Client: The target is a nucleotidyltransferase from Ignavibacteriota.

Target sequence: MAEIPDNVKNIIEKLISKLEINQIRIDKAILFGSYAEGKYDEWSDIDLALVSKDFSGSRFYDNLKVLDAALDIDSGISPMTYLPDDFTPDNLFVRDILRKGIQIR

Starting nanobody: QVQLVESGGGLVQAGGSLRLSCTASGRTFSIDEMAWFRQAPGKEREFLATVVFLRDKTYYMDSVKGRFTISRDKGKNTVYLQMDSLKPEDTAVYYCTAALATFYNKDYWGQGTQVTVSS

Predicted structure:
């Protein structure tokens, strides 16, 4: 069980709250990468998978929406956005997130 | 790995039109999405339009909606950006990018094509 810094958890919860205020309901939020593996430092990006049926399904368009929501929170968020139908173990990258990630929501 | 080549840029008068194209080549790959960005001097790179291959759906930023049209050639890894009613504010280097399902953290970018819109 990986230990997540309280500030990172707070950043993620603030982002989720802001997205939901903007009518993007987050079905799953999974922290992955260096924070999930305990290999982070003060310069590490927050690698965050976000799953929502309210996303458009465009990786570029949806990532822009998330980054816009994060402007007042933290510039170190590296989002990955998915529709629920695209977030399945059939995708090897998603499988790795599900295996190594820490589910926040 | 994957190379993206943009073409079709140039100098055009305000109110004019240009059509950009972008072709992805290289090893066999599965492209999820291709998009156009632009970068004006001294400004951040700006998303413009995208086409999601699986759903054959397009999305546009409000600043270009109604003036720019993204399309793709099915069966080829080629996308187009038809730019109509061009304004001097559209002057920028235009970049094509592609997102692959297999390479999550790696977006591929072209070298860009210059578009200059004179008043």
């Amino acid at each position: 069980m990986a230990e997540i810094p309280d500030n990172v958890k707070n950043i993620i919860e603030k982002l989720i709250s802001k997205l939901e205020i903007n009518q993007i309901r987050i079905d799953k939020a999974i922290l992955f990468g260096s924070y999930a593996e305990g290999k982070y430092d003060e310069w590490s990006d927050i690698d965050l998978a976000l799953v929502s049926k309210d996303f458009s399904g465009s990786r570029f368009y949806d990532n822009l929406k998330v980054l816009d929501a994060a402007l007042d929170i933290d510039s170190g968020i590296s989002p990955m956005t998915y529709l629920p139908d695209d977030f399945t173990p059939d995708n090897l990258f998603v499988r790795d997130i599900l295996r190594k990630g820490i589910q926040i929501r | 790995q994957v190379q993206l080549v943009e073409s079709g840029g140039g100098l055009v008068q305000a109110g004019g039109s240009l059509r950009l194209s972008c072709t992805a080549s290289g090893r066999t790959f599965s492209i999820d999405e291709m998009a156009w960005f632009r970068q004006a001097p001294g400004k951040e790179r700006e998303f413009l339009a995208t086409v999601v291959f699986l759903r054959d759906k397009t999305y546009y930023m409000d600043s270009v909606k109604g003036r720019f049209t993204i399309s793709r050639d099915k069966g080829k890894n080629t996308v187009y950006l038809q730019m109509d009613s061009l304004k001097p504010e559209d002057t920028a280097v235009y970049y094509c990018t592609a997102a692959l399902a297999t390479f999550y953290n790696k977006d591929y970018w072209g070298q860009g094509t210059q578009v200059t819109v004179s008043s």

Consultant: Every structure and every verdict on binding here comes from computational prediction, not measurement.

Client: Numbering each chain sequentially, what does the nanobody mutation A101→R do? This CDR3 alanine only grazes target R59, N91 and F93.

Consultant: It is predicted to improve binding and becomes the parent sequence. R101 gains a hydrogen bond from its backbone to target N91, so the benefit may lie in how the loop sits rather than in the charge.

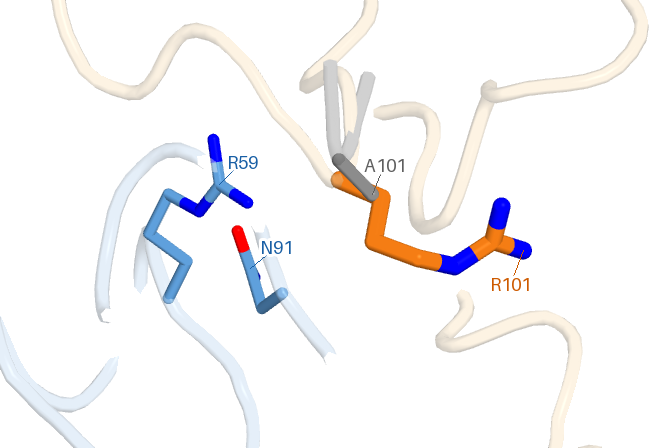
A101→R near target R59 and N91, with the old side chain gray, the new one orange and target residues blue. Here and below, any dashes link polar atoms that lie close in one sampled model; the discussion ignores those that don't recur across predictions.

Client: What about A35→G/Y59→E? In CDR1, A35 rests on target F60. In CDR2, Y59 lies against target S56, S58 and Y61 and hydrogen-bonds to the S56 backbone.

Consultant: The pair is predicted to be tolerated, without gain, so the parent sequence stays. G35 hardly reaches F60, and E59 keeps contact with S56 and Y61. Nanobody K57 takes over the hydrogen bond, perhaps offsetting the losses.

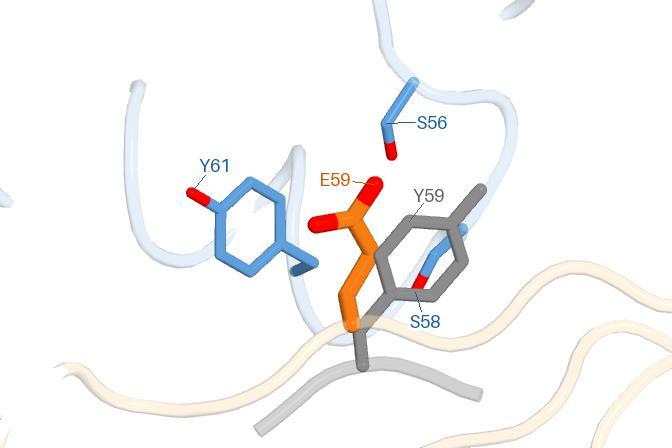
Y59→E beside target S56, S58 and Y61.

Client: And Y59→T/T97→R? This replaces the same tyrosine, plus a CDR3 threonine touching target F60.

Consultant: This candidate is predicted to be advantageous, and both mutations carry forward. T59 and nanobody M61 pack against target Y61, and K57 again bonds to S56. R97 contacts F60, where a long, positive side chain could suit the aromatic ring, but neither mutation can be credited alone.

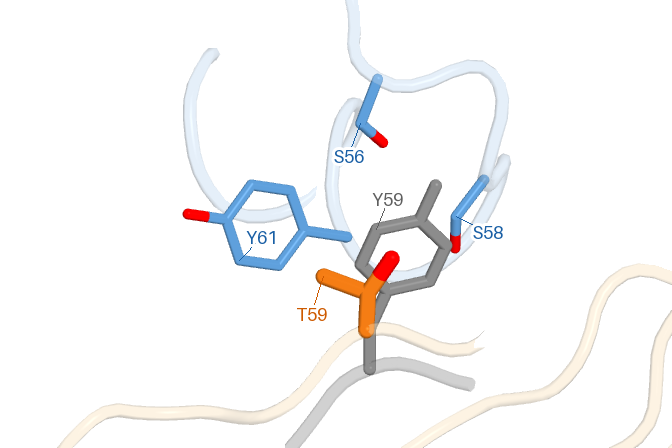
Y59→T beside target S56, S58 and Y61.

Client: How does Y104→L/N105→L fare? Both CDR3 residues touch target M80. Y104 also contacts R59, Y82 and F93 and hydrogen-bonds to N63 and T81.

Consultant: It is predicted to impair binding and is dropped. Neither leucine holds a steady target contact. Hydrophobicity alone apparently cannot replace the reach and hydrogen bonding of the original pair.

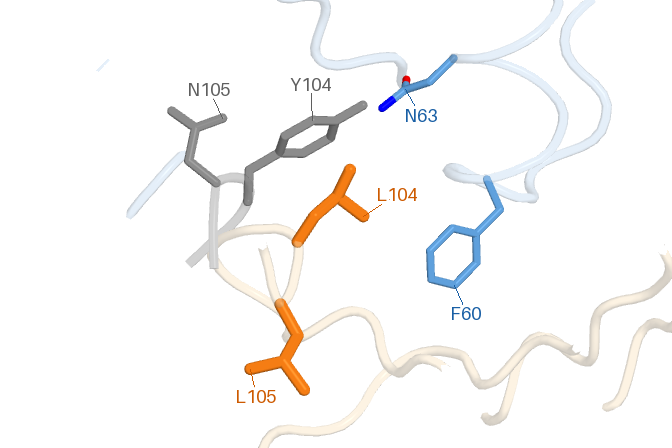
Y104→L/N105→L near target F60 and N63, with the old binder laid onto the new pose.

Client: What of T102→Q/D107→T, also in CDR3? T102 brushes target N91 and F93, and D107 brushes F60.

Consultant: Together they are predicted to stabilize the complex, and they join the parent sequence. Q102 reaches N91 and hydrogen-bonds to the target L92 backbone, T107 settles against F60, and Y104 adds packing with target T81. Glutamine's length and the removal of an acid beside a hydrophobic ring may both help.

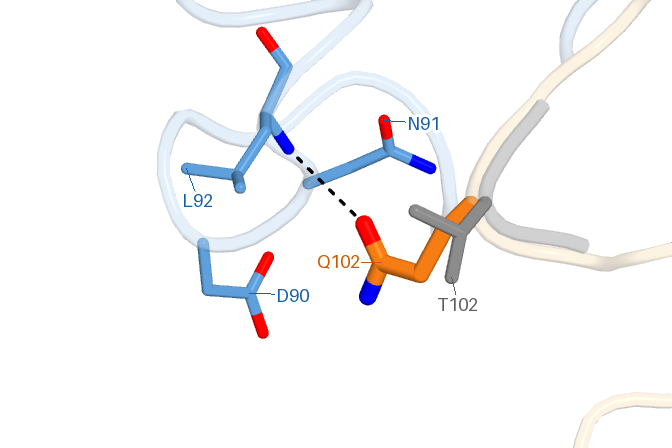
T102→Q near target D90, N91 and L92.

Client: Suppose we take R97→T/Q102→G, changing residues that contact target F60, N91 and L92?

Consultant: That is predicted to be severely damaging, so neither is kept. T97 still touches F60, but G102 has no lasting contact. R101 loses its bond to N91, and Y104 loses its backbone bond to target R59 and its packing on T81. Glycine may loosen the loop, though losing the arginine could also matter.

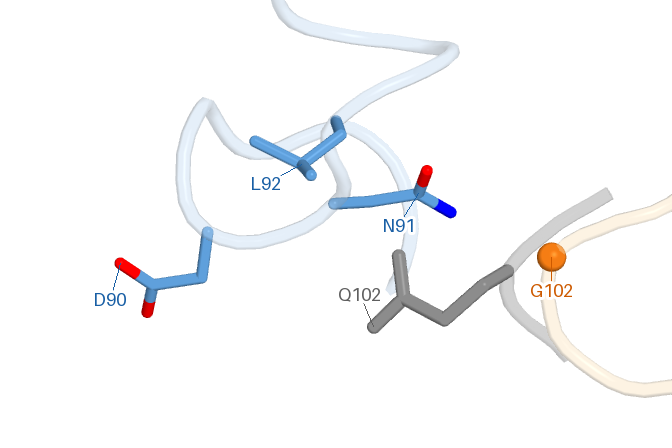
Q102→G near target D90, N91 and L92.

Client: And R55→Y/R101→Q? R55, in CDR2, touches target L83 and forms a salt bridge with D86, while R101 has its backbone bond to N91.

Consultant: The prediction is impaired binding, and both arginines stay. Y55 keeps the L83 contact but offers D86 only a hydrogen bond. Q101 just skims R59 and N91, and Q102 loses its hold on N91 and L92. Either the lost charge pairing or the loosened CDR3 could be responsible.

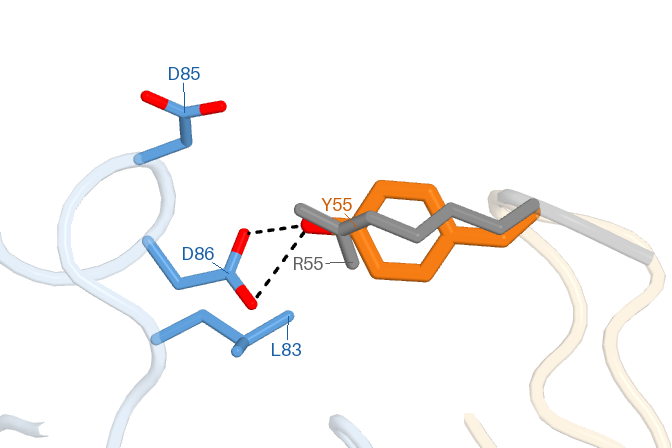
R55→Y beside target L83, D85 and D86.

Client: What happens with Y104→R/T107→I? The tyrosine contacts target R59, N63, M80, T81, Y82 and F93, and the threonine contacts F60.

Consultant: They are predicted to destabilize the complex sharply and are discarded. R104 retains some contacts but puts a positive charge near target R59, probably causing repulsion. I107 makes no steady contact, and Q102 no longer packs against N91.

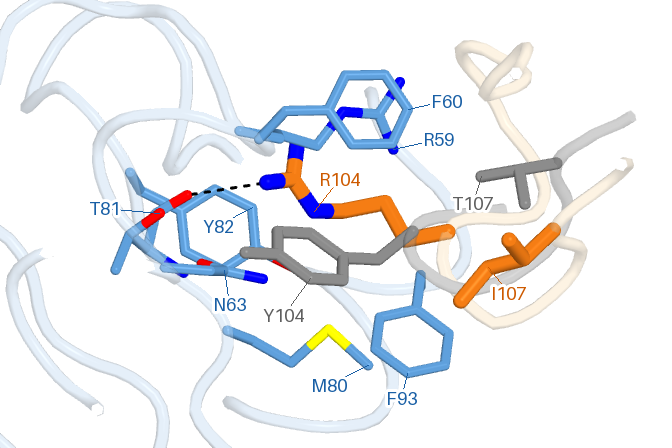
Y104→R/T107→I among target R59, F60, N63, M80, T81, Y82 and F93.

Client: How about D32→F/L100→I? D32, in CDR1, forms a salt bridge with target R59, and the backbone of L100, in CDR3, bonds to the same arginine.

Consultant: Improved binding is predicted, making this the parent sequence. F32 lies against target R59 and D86, and I100 keeps the backbone bond. The R101 backbone now bonds to R59 and F103 meets target F93, although Q102 loses its N91 and L92 contacts and Y104 its backbone bond to R59. Aromatic packing may replace the salt bridge well, or isoleucine may reshape the loop.

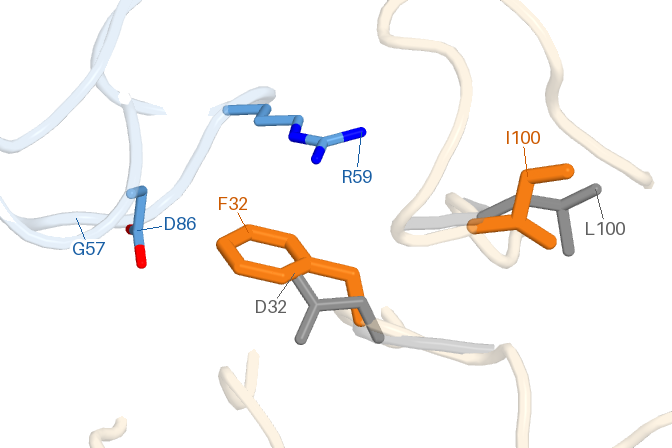
D32→F/L100→I near target G57, R59 and D86.

Client: What if both R97, against target F60, and I100, bonded to R59, revert through R97→T/I100→L?

Consultant: This is predicted to be very damaging, and the parent sequence stands. Both positions keep their contacts, yet F103 loses its hold on target R59 and F93, and Y104 its packing on T81. The effect looks indirect, through loop shape. Both candidates carrying R97→T fare much worse, which implicates it without isolating it.

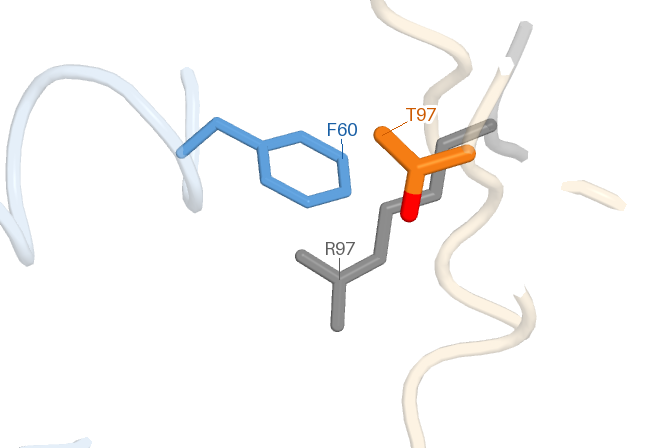
R97→T beside target F60.

Client: And Q102→E alone? The glutamine now only skims target N91, L92 and F93.

Consultant: It is predicted to be tolerated, with no real change, and is not adopted. E102 similarly grazes N91 and F93, so the added charge probably has little to act on.

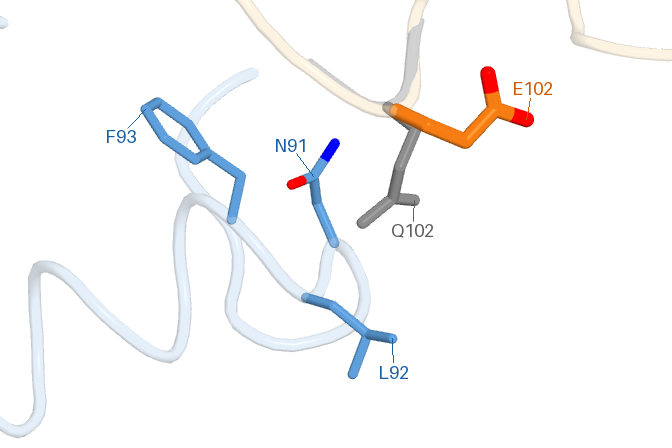
Q102→E near target N91, L92 and F93.

Client: What does K57→N do in CDR2, where lysine hydrogen-bonds to the target S56 backbone?

Consultant: It is predicted to impair binding, so lysine stays. N57 makes the same hydrogen bond, and the contacts do not explain the difference.

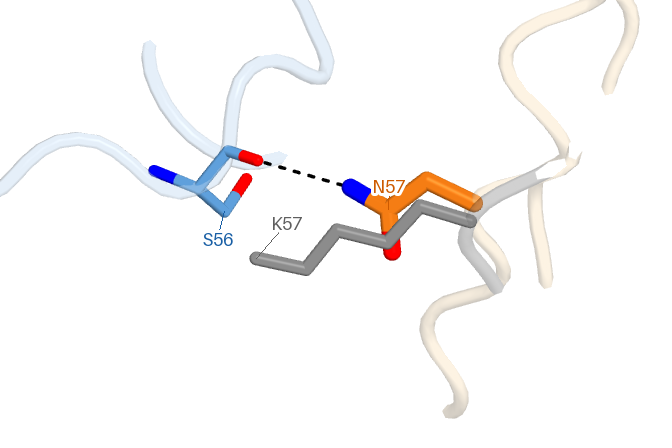
K57→N beside target S56.

Client: How does F103→R/Y104→I do? F103 touches target F93 and bonds through its backbone to R59. Y104 bonds to R59 and T81 and rests on M80 and Y82.

Consultant: A large destabilization is predicted, and the candidate is set aside. R103 has no stable contact, while I104 touches R59, M80 and F93 without hydrogen bonds. F32 also loses target D86, and R101 its bond to N91. Removing both rings probably undermines the fit of CDR3.

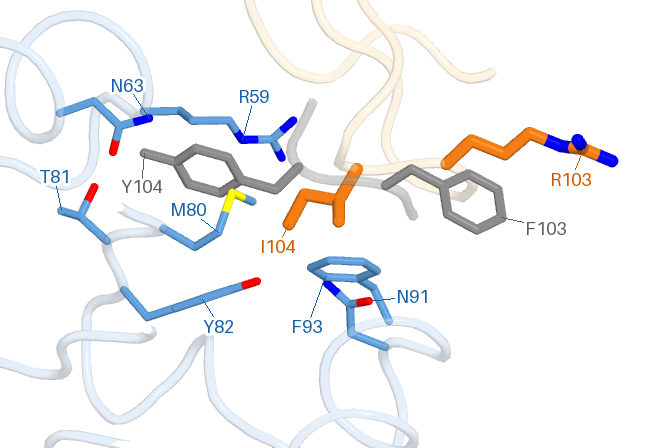
F103→R/Y104→I among target R59, N63, M80, T81, Y82, N91 and F93.

Client: And F29→S/F53→Y, in CDR1 and CDR2? Neither phenylalanine consistently touches the target.

Consultant: They are predicted to be neutral, leaving the parent sequence unchanged. The replacements also lack steady contacts, which likely explains this, although R55 gains contact with target L83.

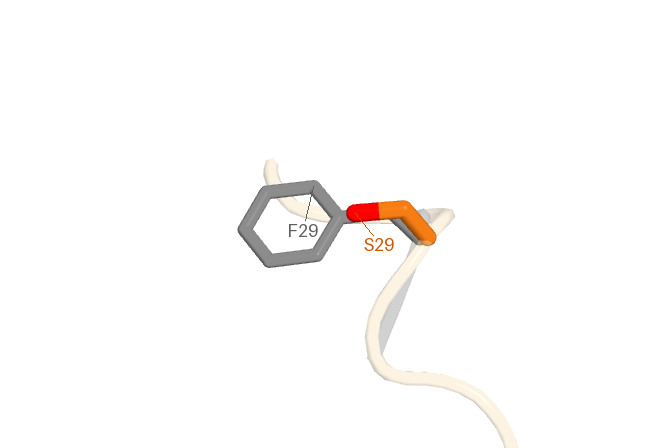
F29→S, with no target residue close enough to be drawn.

Client: What about E33→Q/R55→V? E33, in CDR1, hydrogen-bonds to target S58 and the R59 backbone and touches F60. R55 pairs with D86.

Consultant: The pair is predicted to impair binding drastically and is rejected. No reliable bound arrangement emerges, so new contacts cannot be described. Losing two charged anchors is a plausible cause, but their shares are unknown.

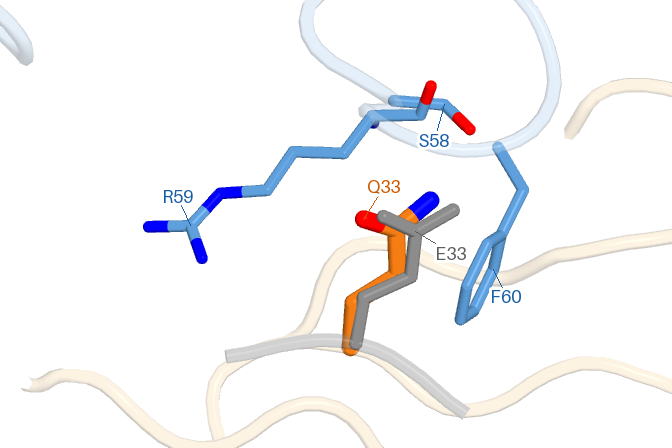
E33→Q near target S58, R59 and F60, with the variant laid onto the earlier design's pose.

Client: And Y104→N by itself, replacing the ring that contacts target R59, M80, T81 and Y82?

Consultant: It is predicted to be highly damaging, so tyrosine remains. N104 bonds to target Y82 and N91 and touches F93, but gives up R59, M80 and T81. N105 gains contact with F93 as F103 loses it. This isolates the tyrosine's importance: its combination of ring and hydroxyl seems to supply what leucine, arginine, isoleucine and asparagine cannot.

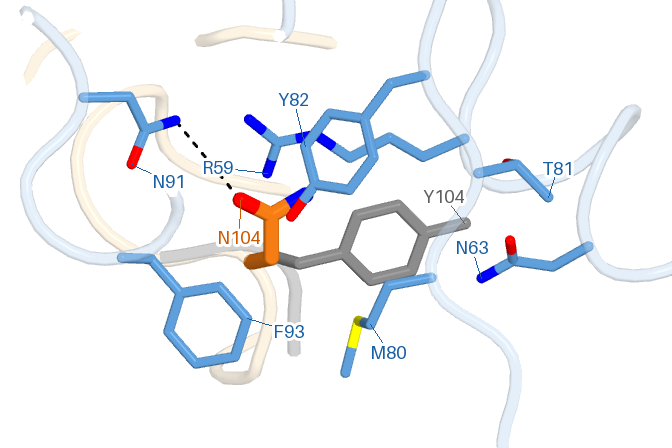
Y104→N among target R59, N63, M80, T81, Y82, N91 and F93.

Client: Which design comes out best?

Consultant: The one carrying D32→F/Y59→T/T97→R/L100→I/A101→R/T102→Q/D107→T. It is predicted to bind far better than the start, with a confidently modelled interface.

Final sequence: QVQLVESGGGLVQAGGSLRLSCTASGRTFSIFEMAWFRQAPGKEREFLATVVFLRDKTTYMDSVKGRFTISRDKGKNTVYLQMDSLKPEDTAVYYCRAAIRQFYNKTYWGQGTQVTVSS

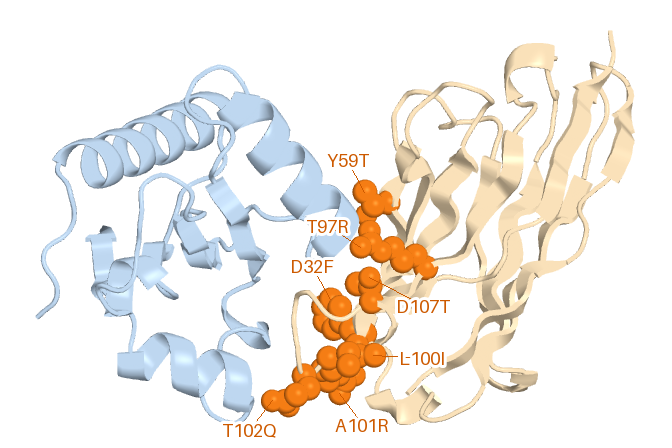
The whole final complex, with the target pale blue, the binder pale orange and side chains that differ from the start as orange spheres.

Client: What does this target want from a binder?

Consultant: The predictions favor enclosing target F60, here with nanobody A35, F37, F47, R97, A99 and T107, while T59 and M61 cover target Y61. Target R59 takes backbone hydrogen bonds from CDR3 and accepts an aromatic neighbor at nanobody position 32. The clearest side-chain preference is tyrosine at 104, against target M80, T81 and Y82.

They also favor R101 over alanine, and K57 over asparagine. With evidence only from paired mutations, they support an acid at 33 facing target S58, a positive residue at 55 facing target D86, arginine at 97, isoleucine at 100 and phenylalanine at 103.

Nanobody positions 29 and 53 look permissive, and 102 accepts glutamine or glutamate. The predictions argue against replacing Y104, especially with a positive charge near target R59, against combining threonine at 97 with glycine at 102 or leucine at 100, and against removing the charges at 33 and 55 together.